User: How does a small helical protein grip a surface where exposed hydrophobic side chains lie among charged and polar ones? That is the problem posed by this target, an SPP1 family predicted phage head-tail adaptor.

Target sequence: MTMNHRFTLLQPNTARDAAGQRERGFELVGERWGDVLFQTGAETMRANTEVVIKRCSIRANYDPAVNESWRARYLGVEYEIKSAVPDSKDRRKMFLVCESVK

Starting minibinder: SESVELTQMGAEYLRNLAQYAREESKTKEEAFDLIVRHMRKVPDVFGGEEGLRRVVEVLRRLARRSRSLDEFIERVSRLAERALQ

Backbone model:
């Protein structure tokens, strides 16, 4: 019944492009269903910037390949995955603790 | 009793970390260290560096007062569950 929000997973590039230049960056893995919970009542400005950082947790089906080098995209915003741990209430699920990059 | 202010997201994360640490640790000291290492990746989830320090101090006290890994994890889990009510 829950997990009706679509988000996208991205992994670090594993191959070079034809020009041999894009050794950095991310490639699309695919869409997933999840529950997204935003941290309420708090937005943080980072030192040396005025950009508002969004923070959320995403509960999704457990996928052992997903880790802290990956990113998530949700509603047009890209997030670093700061932590990926199993859901204590249902080990077939996992939580991704995320902070926006921009 | 032990209390600390936690957001819903922070409490949810701490609850998940407690069970993860229980599975990955043999002693309460190993579990404490694992939980703190993960929390330090996201200090703003716990109220920034000051908020994080306060939560870590509560966890440290719980670890000292517990006689076993399971007791420590139970106490941490109850702390998180209280905040989620």
């Amino acid at each position: 019944m829950t997990m009706n929000h679509r988000f996208t997973l991205l992994q670090p590039n594993t191959a070079r492009d034809a020009a041999g230049q894009r050794e950095r960056g991310f490639e699309l893995v695919g869409e997933r269903w999840g529950d997204v919970l935003f941290q309420t009542g708090a937005e943080t400005m980072r030192a040396n910037t005025e950009v508002v950082i969004k923070r959320c947790s995403i509960r999704a089906n457990y996928d052992p390949a997903v880790n802290e080098s990956w990113r998530a995209r949700y509603l047009g915003v890209e997030y670093e995955i700061k932590s990926a741990v199993p859901d204590s209430k249902d080990r077939r699920k996992m939580f991704l603790v995320c902070e926006s990059v921009k | 009793s032990e209390s600390v202010e936690l957001t819903q997201m922070g409490a949810e994360y701490l609850r998940n970390l407690a069970q993860y640490a229980r599975e990955e640790s043999k002693t309460k000291e190993e579990a404490f260290d694992l939980i703190v290492r993960h929390m330090r990746k996201v200090p703003d989830v716990f109220g920034g560096e000051e908020g994080l320090r306060r939560v870590v101090e509560v966890l440290r006290r719980l670890a000292r007062r517990s006689r076993s890994l399971d007791e420590f994890i139970e106490r941490v889990s109850r702390l998180a569950e209280r905040a989620l009510q």

Reply: It has to cover the hydrophobic groups without leaving polar ones stranded. Here the target's strands present V85, F95 and V97 along with R55, K82 and E99, while its loops supply E68, S88, K89 and R91. All structures and binding effects here are computed rather than measured, and may be mistaken.

User: The first trial is Y13R. In the binder's first helix, Y13 hydrogen-bonds to target S83 and lies against V97. What happens?

Reply: Predicted binding is greatly reduced, and no reliable pose emerges. A flexible, charged side chain is probably a poor substitute for an aromatic ring beside valine.

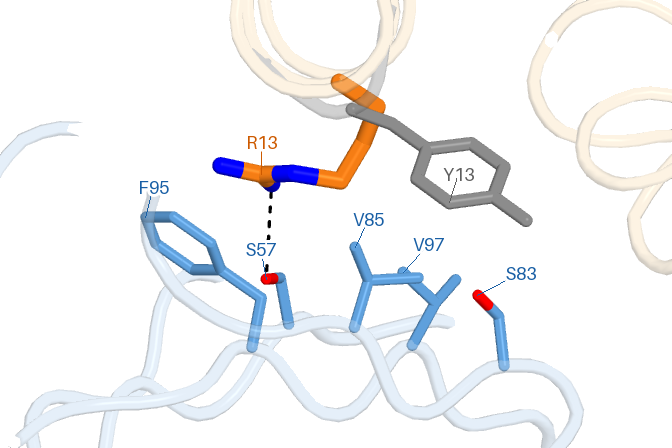
Y13R near target S83, F95 and V97, with the old side chain gray, the new one orange and target residues blue. In every panel, a dashed line is a polar contact in that particular model; the text follows the consensus of the predictions, so the two can differ.

User: What about K41N? This lysine in the second helix forms a salt bridge with target E68.

Reply: The modelled interaction gets much weaker, and the binder's placement becomes uncertain. Lysine's length or positive charge may matter here, and asparagine has neither.

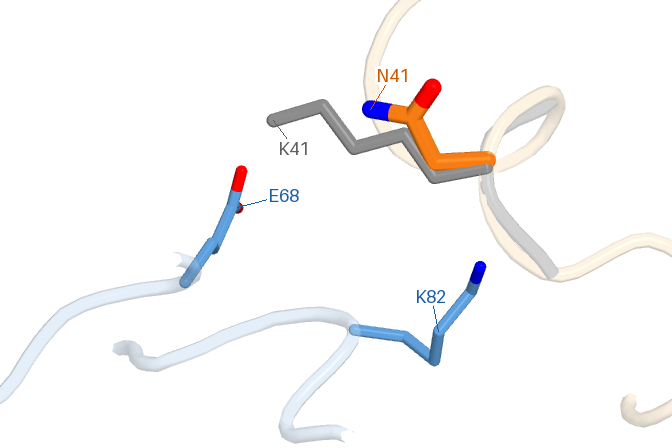
K41N, laid onto the earlier design's pose, with target E68 and K82.

User: N16, in the first helix, touches target F95 and hydrogen-bonds to S88, including its backbone. How does N16R fare?

Reply: It is predicted to weaken binding sharply, leaving no dependable pose. Arginine may be too long to reproduce those close hydrogen bonds.

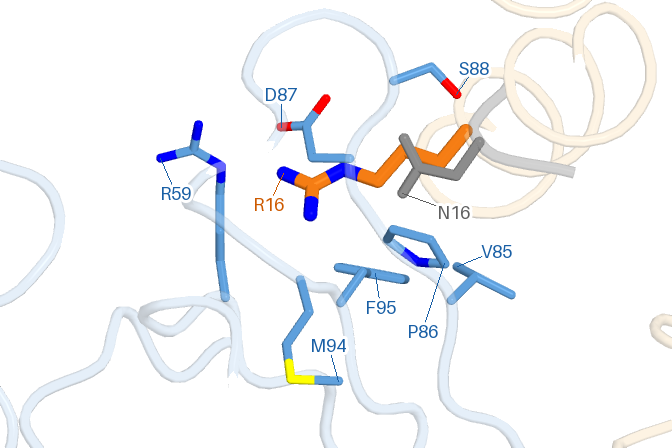
N16R near target D87, S88 and F95.

User: Suppose N16L comes with E23M, in place of a first-helix glutamate that pairs with target R91?

Reply: Predicted binding is far weaker, with no trustworthy arrangement. Both changes remove polar partners for the target's loop, but this trial cannot separate their effects.

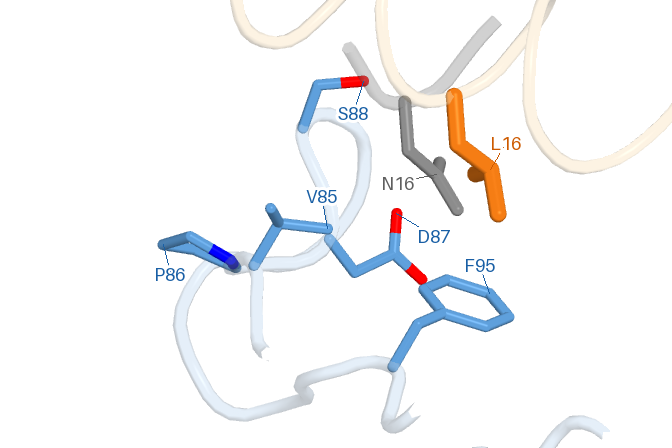
N16L near target V85, S88 and F95.

User: And E23S alone, at that same salt bridge?

Reply: Predicted binding is essentially unchanged. S23 makes no lasting contact, while binder Y20 picks up target V85, so the salt bridge seems dispensable. The starting design remains the current lead.

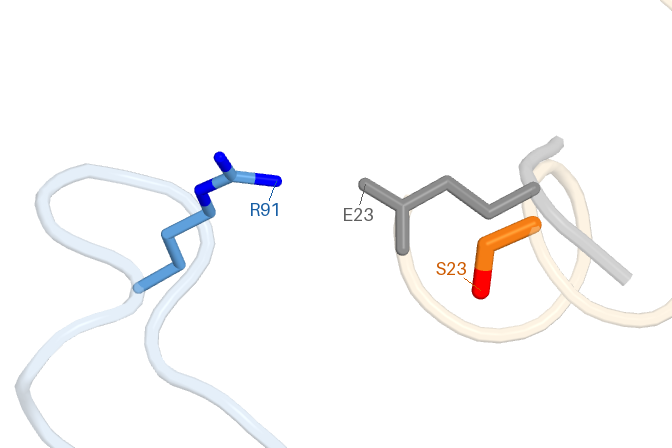
E23S with target R91.

User: Next come Y13S and E23Y, replacing the ring on target S83 and V97 and the partner of R91.

Reply: The pair is far inferior by the score and cannot be placed with confidence. Losing the ring at 13 is a plausible cause, though the added bulk at 23 could contribute.

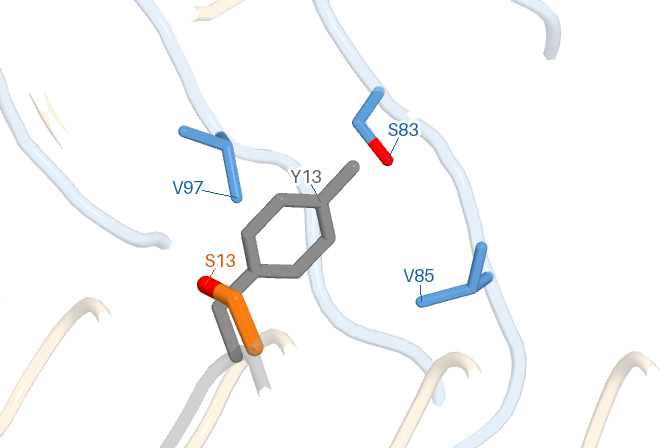
Y13S near target S83, V85 and V97.

User: What does D44W do? This binder loop aspartate pairs with target R55, hydrogen-bonds through its backbone to Q39, and sits near the like-charged E99.

Reply: Predicted binding is improved, making this the current lead. W44 rests against target Q39, R55, C56 and V97. Elsewhere, binder H38 gains a hydrogen bond to S83, and M9 shifts toward target L37. Broad packing and relief of repulsion from E99 probably outweigh the lost salt bridge.

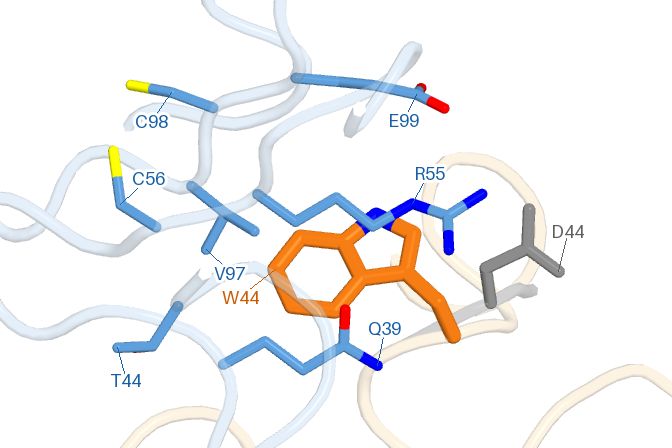
D44W among target Q39, R55, V97 and E99.

User: On that background, how do E12D and Y13K fare? Binder E12 pairs with target R59 and touches F95, while Y13 covers S83, F95 and V97.

Reply: The modelled interaction gets far weaker, and no convincing pose remains. Lysine may repeat arginine's mismatch at 13, although shortening residue 12 could also hurt.

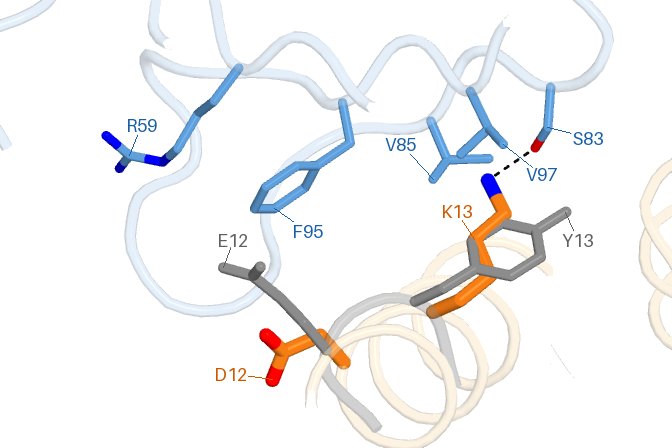
Y13K and E12D near target R59, S83, F95 and V97.

User: Now take R15E with N16L. In the first helix, R15 touches target K89 and lies near R59, both also positive, while N16 bonds to S88.

Reply: Predicted binding is heavily reduced. E15 does pair with K89, but binder E81 loses its own bridge to that lysine. L16 contacts target V85, D87 and F95 without bonding to S88. Those missing hydrogen bonds may cost more than the packing returns.

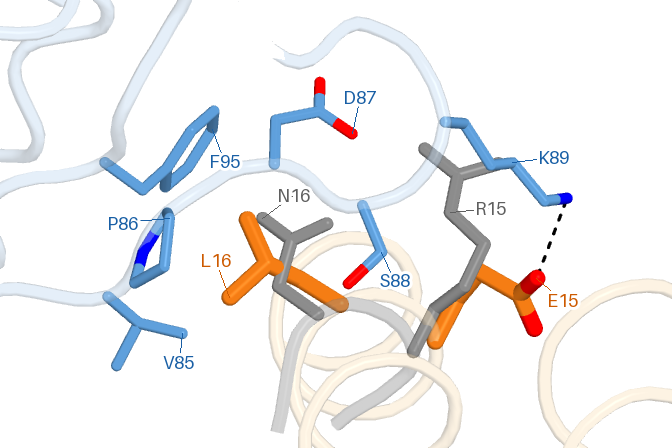
N16L and R15E near target S88, K89 and F95.

User: What about N16H with Y20F? Besides bonding to target S88, N16 touches D87, and Y20, a helical turn away, rests on V85 and P86.

Reply: Together they are predicted to strengthen binding, and both enter the current lead. H16 keeps the S88 bonds and reaches F95, F20 preserves the ring contacts, and binder R15 gains a bond to S88. Added packing with hydrogen bonding intact may explain the gain, but neither change is isolated.

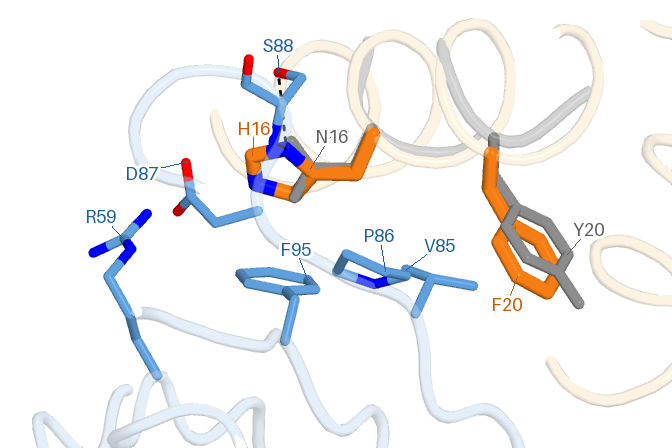
N16H and Y20F near target V85, P86, S88 and F95.

User: The next trial combines Y13F, R15Q, H16A and H38K. Binder Y13 and H38, the latter in the second helix, hydrogen-bond to target S83, and R15 and H16 to S88.

Reply: This variant is inferior by the score. F13 still lies on S83 and V97 but cannot donate a side-chain hydrogen bond, and Q15 and A16 only graze the target. K38 pairs with E68 and touches V85, which apparently fails to offset the lost bonds.

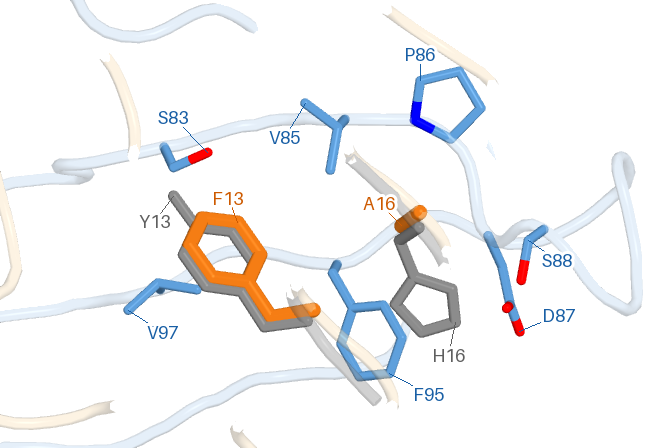
Y13F and H16A near target S83, S88, F95 and V97.

User: And E12H, F20W, H38N and E81N? E12 brushes target F95, F20 covers V85 and P86, H38 bonds to S83, and E81, in the fourth helix, pairs with K89.

Reply: Predicted binding is much weaker, with no secure placement. Tryptophan might crowd position 20, but any of these changes could be responsible.

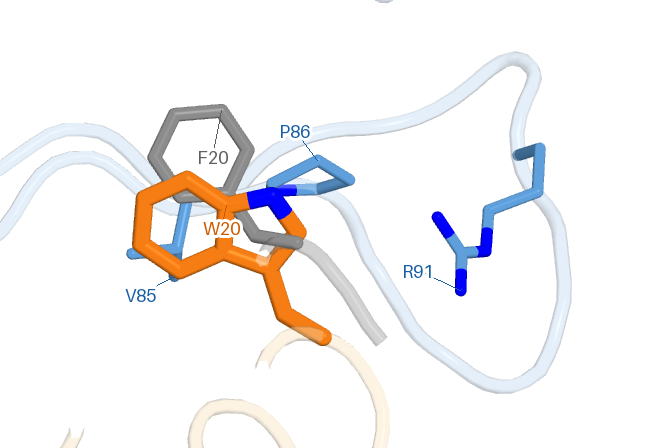
F20W near target V85, P86 and R91.

User: How about Q19V with V42L? Q19 in the first helix touches target S88, and the loop residue V42 sits against K82 and V97.

Reply: They are predicted to weaken binding substantially. Both new residues keep the same partners, while binder W44 trades target C56 for E99. The contacts do not explain so large a loss.

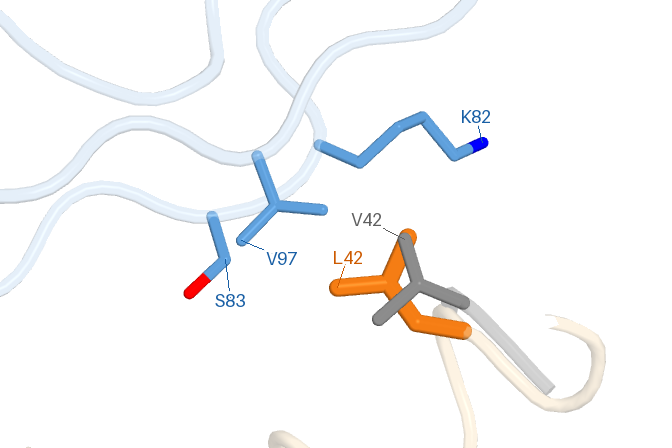
V42L near target K82, S83 and V97.

User: Consider Q8K, H16S, T27S and W44E. Binder Q8 and T27 have no stable contacts, H16 engages target D87, S88 and F95, and W44 spans Q39, R55, C56 and V97.

Reply: The modelled interaction gets considerably weaker. K8 reaches target L37, and S27 stays clear. S16 retains only its bond to the S88 backbone, and E44 contacts Q39 and R55 but leaves C56 and V97. Reduced packing at 16 and 44 is the likely cause.

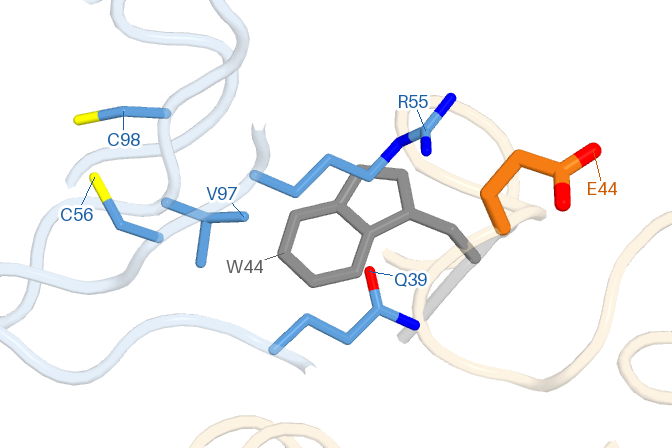
W44E among target Q39, R55, C56 and V97.

User: What follows from M9E, H16N, H38K and L62K? M9 in the first helix touches target L37 and S57, H16 bonds to S88, H38 bonds to S83, and L62 in the third helix has no regular target contact.

Reply: Predicted binding is stronger, and the whole set joins the current lead. N16 keeps histidine's contacts, K38 pairs with target E68, and binder W44 exchanges C56 for K82 and E99. Neither E9 nor K62 holds onto the target. The new salt bridge may help, though H38K also appeared in an unfavorable combination.

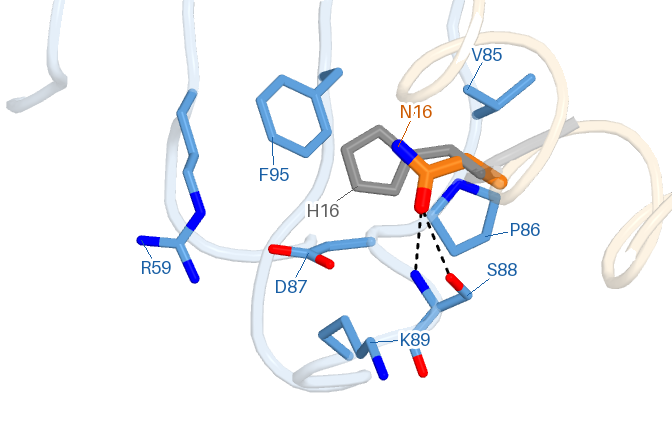
H16N near target D87, S88 and F95.

User: And K41L, where the lysine now only skims target K82?

Reply: Predicted binding is reduced, so K41 stays. Leucine skims K82 too, leaving the loss unexplained by contacts. Lysine's charge might act at longer range.

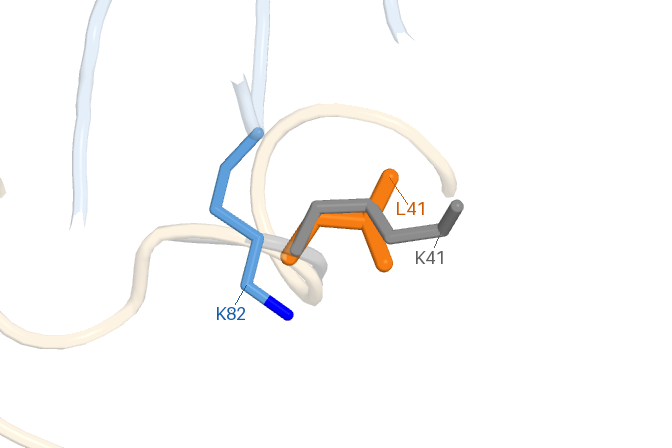
K41L with target K82.

User: Which design comes out best overall?

Reply: The one carrying M9E, Y20F, H38K, D44W and L62K, with asparagine restored at 16. Its predicted binding is far stronger than the starting design's, and its interface is modelled with confidence.

Final sequence: SESVELTQEGAEYLRNLAQFAREESKTKEEAFDLIVRKMRKVPWVFGGEEGLRRVVEVLRRKARRSRSLDEFIERVSRLAERALQ

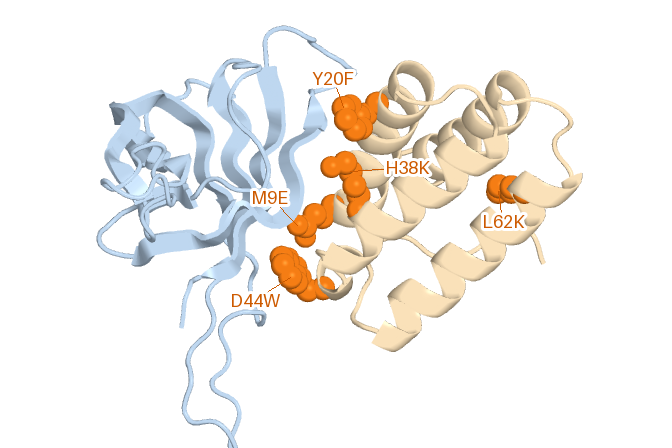
The final complex, with the target pale blue, the binder pale orange and side chains that differ from the start as orange spheres.

User: So what does this target want from a binder?

Reply: The predictions favor aromatic packing combined with well-placed hydrogen bonds. The clearest cases are tryptophan at binder position 44, across target R55 and V97, and tyrosine at 13, covering V97 while bonding to S83. Position 16 suits a mid-sized polar residue, asparagine or histidine, that bonds to S88 beside F95. Phenylalanine at 20 on target P86, valine at 42 on K82 and V97, and lysine at 38 opposite E68 complete the interface, though none is tested alone.

The predictions argue against long positive side chains at 13 and 16, leucine or small residues at 16, an acid at 44, and replacing K41, with several of these warnings resting on combined changes. Salt bridges alone are a poor guide, since the one at 23 appears expendable and the one at 44 is worth trading for a large ring.